# Mutating a minibinder against a bacterial S4 domain protein

The target is a bacterial RNA-binding S4 domain-containing protein.

Target sequence: MRDVEVVKVPVELYKILKFEGLVSSGAEAKAVIAEGQVKVNGEVEIQKRKKIIPNDIVEFGAEKLRIVLP

Starting binder sequence: MVEEAKRLIEAIENGAGKETARRLLKVLKAIVKRYGDDPFFKPTLEEIRMGASLVYDKFPDELKKEADEVLDVMDGYLGWDN

Every structure and effect on binding described here is a computed prediction, not a measurement.

## Step 1: Histidine in place of Arg49

Does histidine in place of Arg49, in the binder's third helix, hurt binding?

Yes, predicted binding weakens. Although close to the target's own Arg49, the arginine forms a salt bridge with target Glu12. Shorter and mostly uncharged, histidine only grazes this area, so the lost bridge probably matters. The starting sequence remains the working design, which changes only when a step improves on it.

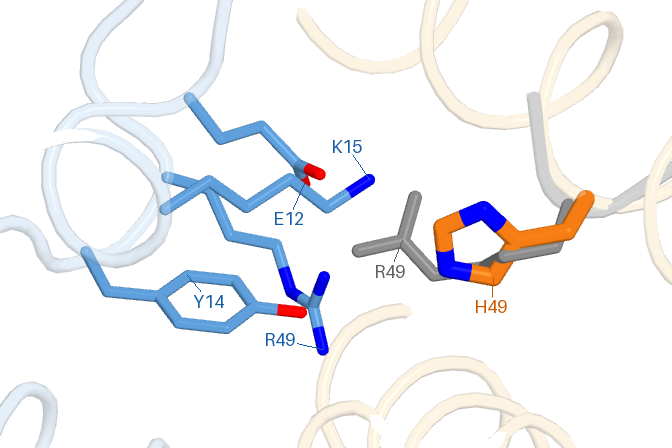
Histidine (orange) in place of binder Arg49 (gray), with target Glu12, Lys15 and Arg49 in blue. Only one of the repeated predictions is pictured each time, with dashes for its possible hydrogen bonds; the discussion ignores those that don't recur across predictions.

## Step 2: Phenylalanine in place of Asn82

What impact does phenylalanine at the binder's last position have?

Predicted binding strength falls sharply. Asn82 hydrogen-bonds to target Lys18 and Gly26, while the variant cannot be placed reliably. Those bonds use the binder's backbone, so they leave the side chain's importance unexplained.

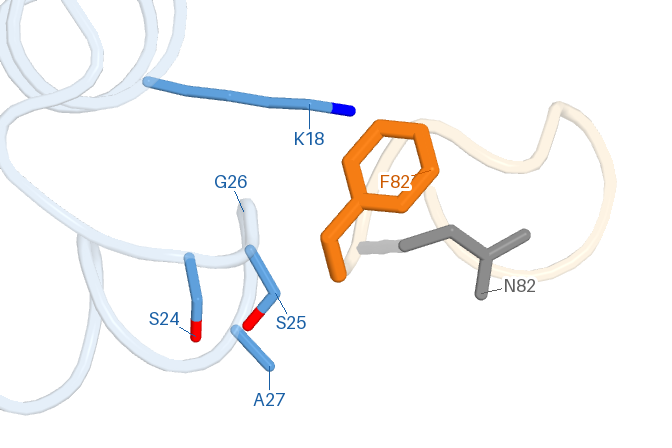
Phenylalanine in place of Asn82, overlaid on the earlier pose near target Lys18 and Gly26.

## Step 3: Leucine in place of Asp75

Would this mutation in the binder's fourth helix damage binding?

It would; modelled binding suffers badly. Asp75 hydrogen-bonds to target Tyr14 and forms salt bridges with target Lys30 and Arg49. Nonpolar leucine can do neither, which may be why no dependable pose emerges.

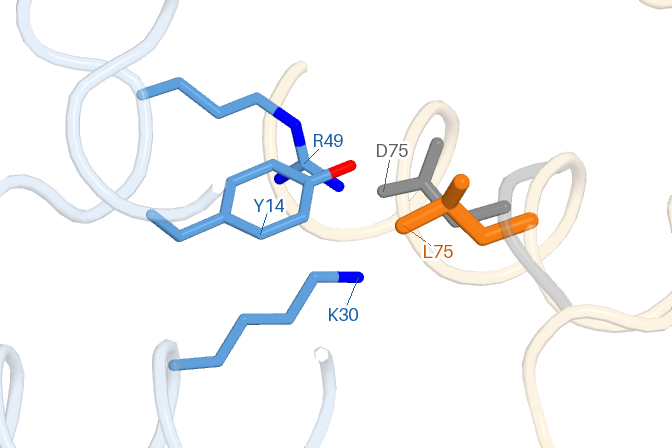
Leucine in place of Asp75, overlaid on the earlier pose near target Tyr14, Lys30 and Arg49.

## Step 4: Aspartate in place of Arg49

Does reversing the charge at binder position 49 hurt binding?

Yes, it is predicted to. Aspartate removes the like-charge pairing with target Arg49, but loses the bridge to target Glu12 and finds no lasting partner. Nearby contacts shift too, with binder Met50 leaving target Lys8. The bridge seems to outweigh the repulsion.

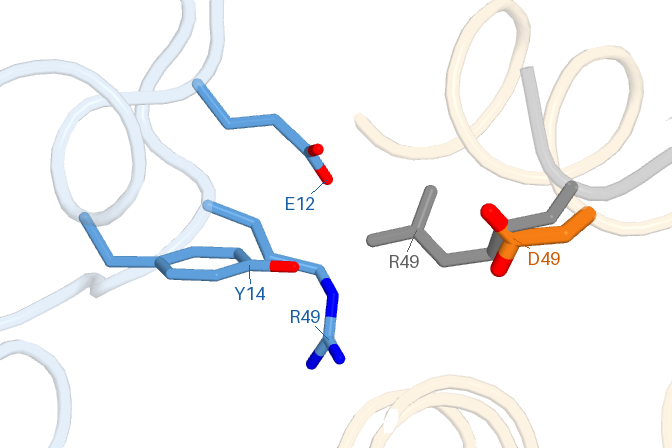
Aspartate in place of binder Arg49, with target Glu12, Tyr14 and Arg49.

## Step 5: Tryptophan in place of Ser53

How does this mutation in the binder's third helix affect binding strength?

Predicted binding strength increases greatly. Serine reaches only target Glu12. Tryptophan lies against the target's Pro10, Val11, Glu12, Arg49 and Lys51, and hydrogen-bonds to the backbone of that Arg49. Its broad ring probably covers surface that serine leaves exposed, while the ring NH supplies a donor. The backbone of binder Leu54 also gains a hydrogen bond to target Lys51. This becomes the working design.

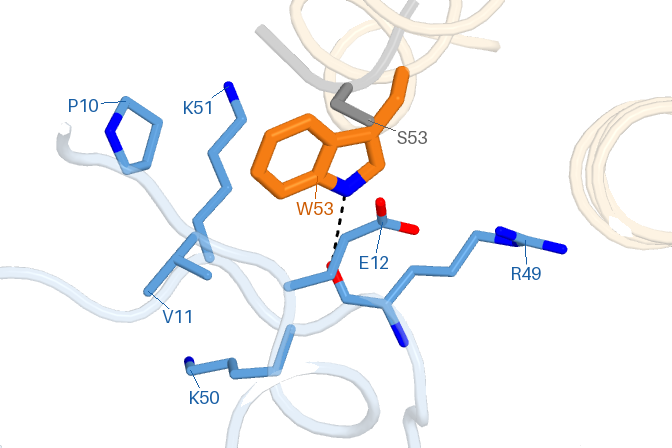
Tryptophan in place of Ser53, with target Pro10, Val11, Glu12, Arg49 and Lys51.

## Step 6: Lysine in place of Glu13

Would this charge reversal in the binder's first helix damage binding?

It wouldn't; predicted binding is stable. Neither side chain makes lasting contact with the target, which likely explains the tolerance. The working design keeps Glu13.

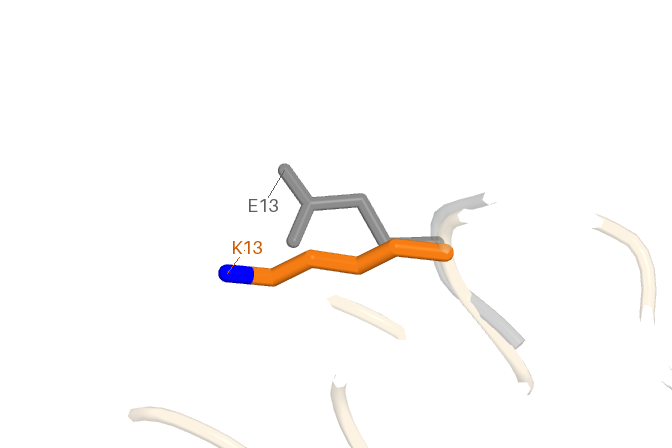
Lysine in place of Glu13, with no target residue near enough to draw.

## Step 7: Threonine in place of Asp81

Does this mutation in the binder's terminal loop hurt binding?

Yes, predicted binding is much weaker. Threonine's backbone hydrogen-bonds to target Gly26 and Ala27, but aspartate's salt bridge with target Lys30 is gone. Backbone pairing apparently cannot make up for the missing charge.

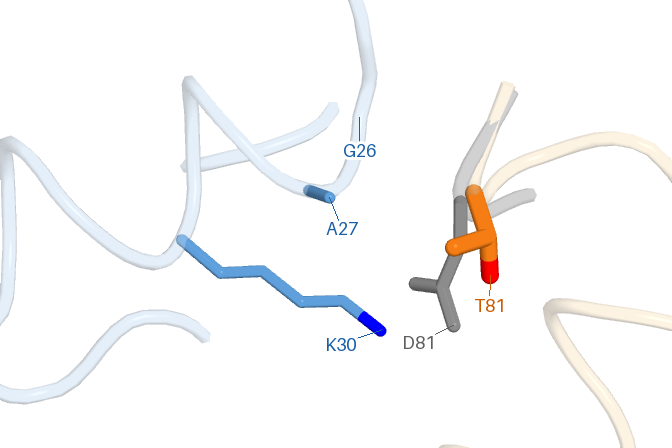
Threonine in place of Asp81, with target Gly26, Ala27 and Lys30.

## Step 8: Serine in place of Trp53, phenylalanine in place of Tyr56

What is the impact of these mutations in the binder's third helix?

Computed binding strength drops steeply. Serine hydrogen-bonds to target Glu12 and, through its backbone, Lys51, but the ring's broad packing disappears. Neither residue at position 56 engages the target steadily. Since this undoes step 5, losing tryptophan is the likely main cause.

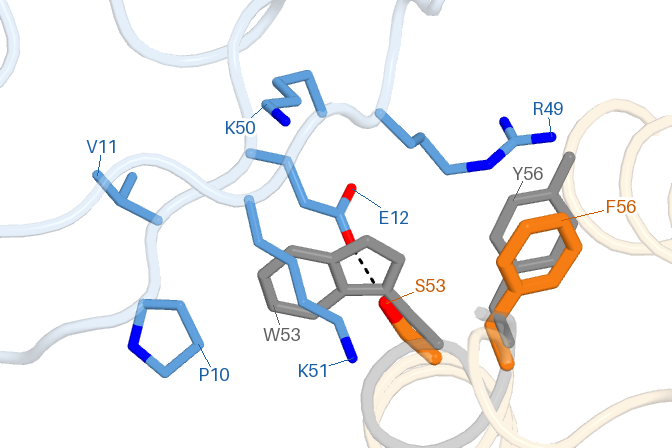
Serine in place of Trp53 and phenylalanine in place of Tyr56, with target Pro10, Glu12, Arg49 and Lys51.

## Step 9: Aspartate in place of Trp53

Would an acid at binder position 53 damage binding?

It would; predicted binding suffers severely, and the pose is uncertain. Despite target Arg49 and Lys51 nearby, a small acid probably cannot replace the ring's packing, and it may repel target Glu12.

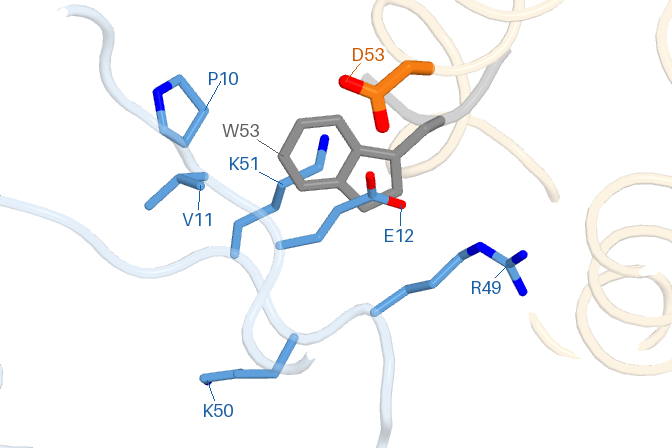
Aspartate in place of Trp53, with target Pro10, Glu12, Arg49 and Lys51.

## Step 10: Tryptophan in place of Asp75, valine in place of Trp80

Do these mutations in the binder's fourth helix and terminal loop hurt binding?

Yes, predicted binding is far worse, with no reliable placement. Tryptophan cannot reproduce Asp75's bridges to target Lys30 and Arg49. Valine may be too short to cover target Tyr14, Lys15, Lys18 and Phe19 as Trp80 does. Either or both could be responsible.

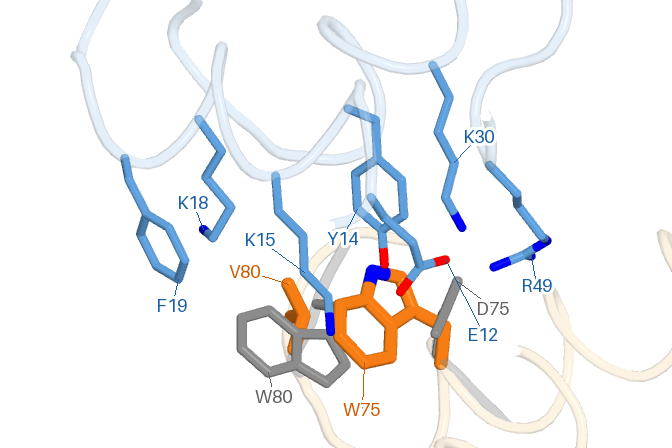
Tryptophan in place of Asp75 and valine in place of Trp80, overlaid on the earlier pose near target Tyr14, Phe19, Lys30 and Arg49.

## Step 11: Histidine in place of Arg49, tyrosine in place of Met50

How do these neighboring mutations in the binder's third helix affect binding strength?

Predicted binding strength increases. Met50 has no steady partner in the working design, whereas tyrosine rests against target Lys8 and hydrogen-bonds to the backbone of target Val9 and Pro10. Histidine gives up the bridge to target Glu12 but removes a positive charge near target Lys15 and Arg49. Its poor showing in step 1 suggests tyrosine drives the gain, though tyrosine is not tested alone. Both enter the working design.

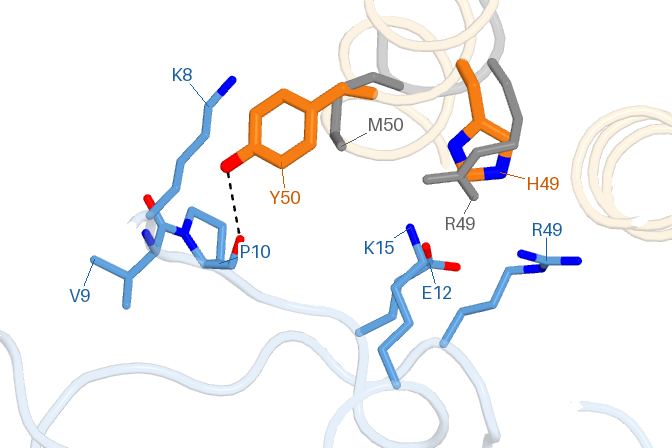
Histidine in place of Arg49 and tyrosine in place of Met50, with target Lys8, Val9, Pro10 and Glu12.

## Step 12: Leucine in place of Trp53, serine in place of Asp72

Would these mutations in the binder's third and fourth helices damage binding?

They would; modelled binding suffers greatly. Leucine still meets target Glu12 and Lys51 but misses Pro10, Val11 and Arg49. Serine trades Asp72's salt bridges with target Lys30, Lys48 and Arg49 for a hydrogen bond to that arginine. Packing and charge pairing shrink together, so their costs cannot be separated.

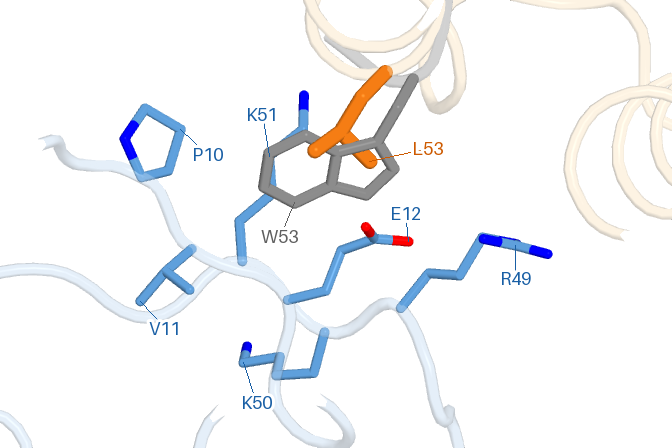
Leucine in place of Trp53, with target Pro10, Val11, Glu12, Arg49 and Lys51.

## Step 13: Methionine in place of Trp80

Does this mutation in the binder's terminal loop hurt binding?

No, it is predicted to help. Methionine keeps the packing against target Tyr14, Lys15 and Phe19 but not Lys18, and binder Asp81 loses a backbone bond to target Gly26. These contacts do not explain the gain, though a flexible side chain might fit more easily. Met80 joins the working design.

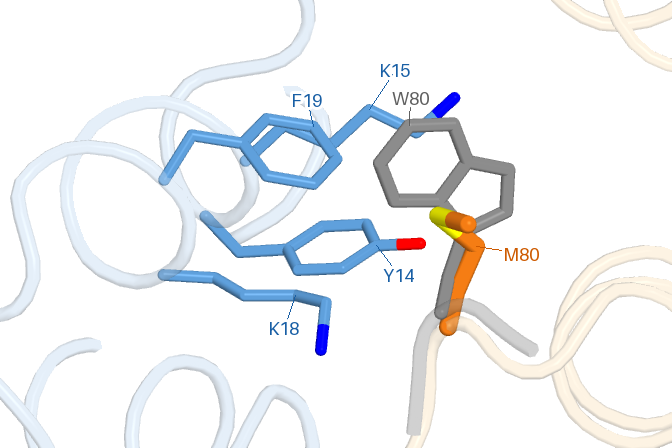
Methionine in place of Trp80, with target Tyr14, Lys15, Lys18 and Phe19.

## Step 14: Glutamate in place of Asp75

What impact does a longer acid at binder position 75 have?

Predicted binding strength decreases sharply. Glutamate preserves the bonds to target Tyr14, Lys30 and Arg49, yet binder Tyr50 loses its hold on target Lys8, Val9 and Pro10. The extra methylene may shift the binder enough to disturb contacts elsewhere.

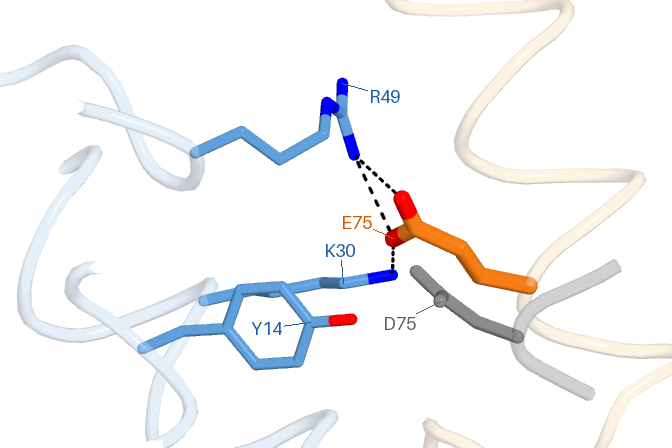
Glutamate in place of Asp75, with target Tyr14, Lys30 and Arg49.

## Step 15: Proline in place of Tyr50, glutamine in place of Asn82

Would these mutations in the binder's third helix and tail damage binding?

They would; computed binding is far weaker. Proline loses tyrosine's contacts with target Lys8, Val9 and Pro10, and can distort a helix. Glutamine retains the backbone bonds to target Lys18 and Gly26. Proline looks the likelier cause, but neither mutation is tried alone.

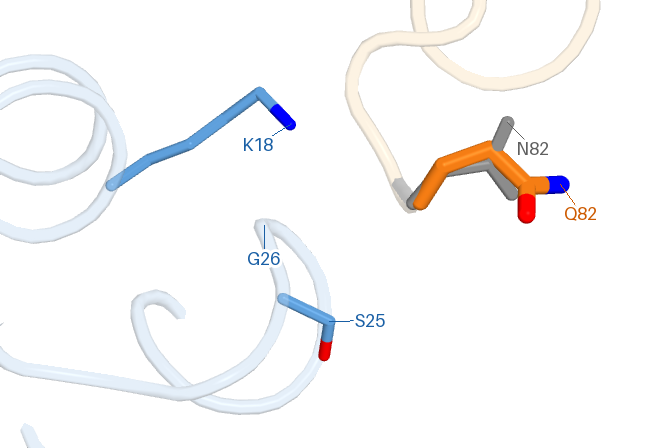
Glutamine in place of Asn82, with target Lys18, Ser25 and Gly26.

## Step 16: Lysine in place of Asp57, methionine in place of Leu71

Do these mutations in the binder's third and fourth helices hurt binding?

Yes, predicted binding falls heavily, leaving no trustworthy pose. Asp57 pairs with target Lys51, which lysine would likely repel. Leu71 rests against target Arg49, where methionine may fit differently. Their separate effects are unknown.

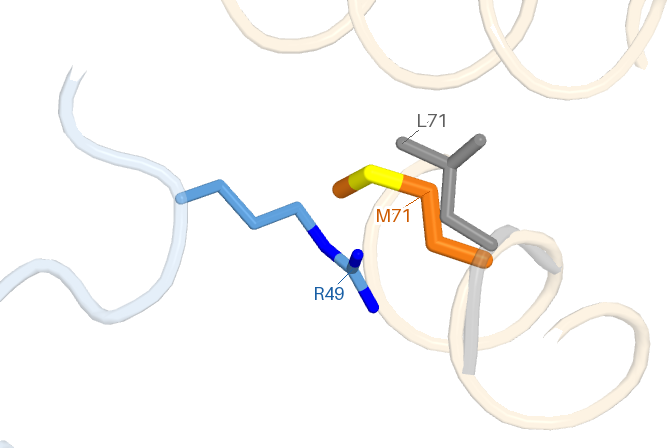
Methionine in place of Leu71, overlaid on the earlier pose near target Arg49.

## Step 17: Glutamate in place of Asp57

How does a longer acid at binder position 57 affect binding strength?

Predicted binding strength is essentially unaffected. The salt bridge with target Lys51 fades to a glancing contact, suggesting that it is dispensable, at least while the position stays acidic. The working design keeps Asp57.

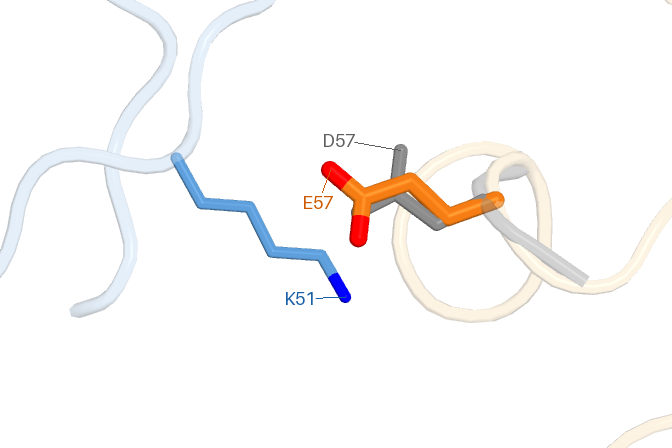
Glutamate in place of Asp57, with target Lys51.

## What this target wants from a binder

The best design carries His49, Tyr50, Trp53 and Met80. It is predicted to bind far better than the start, with a confidently modelled interface.

Final sequence: MVEEAKRLIEAIENGAGKETARRLLKVLKAIVKRYGDDPFFKPTLEEIHYGAWLVYDKFPDELKKEADEVLDVMDGYLGMDN

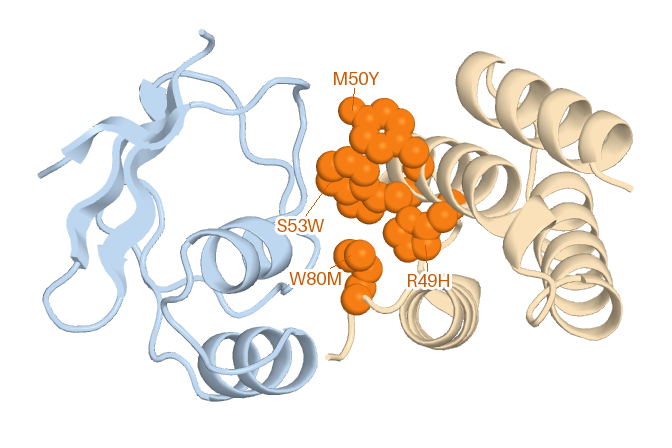
The final complex, with the target pale blue, the binder pale orange and the side chains changed from the start as orange spheres.

On the binder's third helix, the predictions favor aromatic side chains that both pack and hydrogen-bond to the target's backbone. Trp53 spans the target loops carrying Pro10 and Arg49, while Tyr50, introduced together with His49, reaches target Lys8 through Pro10.

They also favor acids facing the target's Lys30, Lys48 and Arg49, supplied by binder Asp68, Asp72, Asp75 and Asp81. The evidence is clearest at positions 75 and 81, and at 75 length appears to matter as well as charge. In the binder's tail, methionine at 80 suits the surface around target Tyr14 and Phe19, while the backbone of residues 81 and 82 pairs with target Ala27 and Gly26.

The predictions argue against a small or acidic residue at binder position 53, leucine or glutamate at 75, removing the charge at 81, and phenylalanine at 82.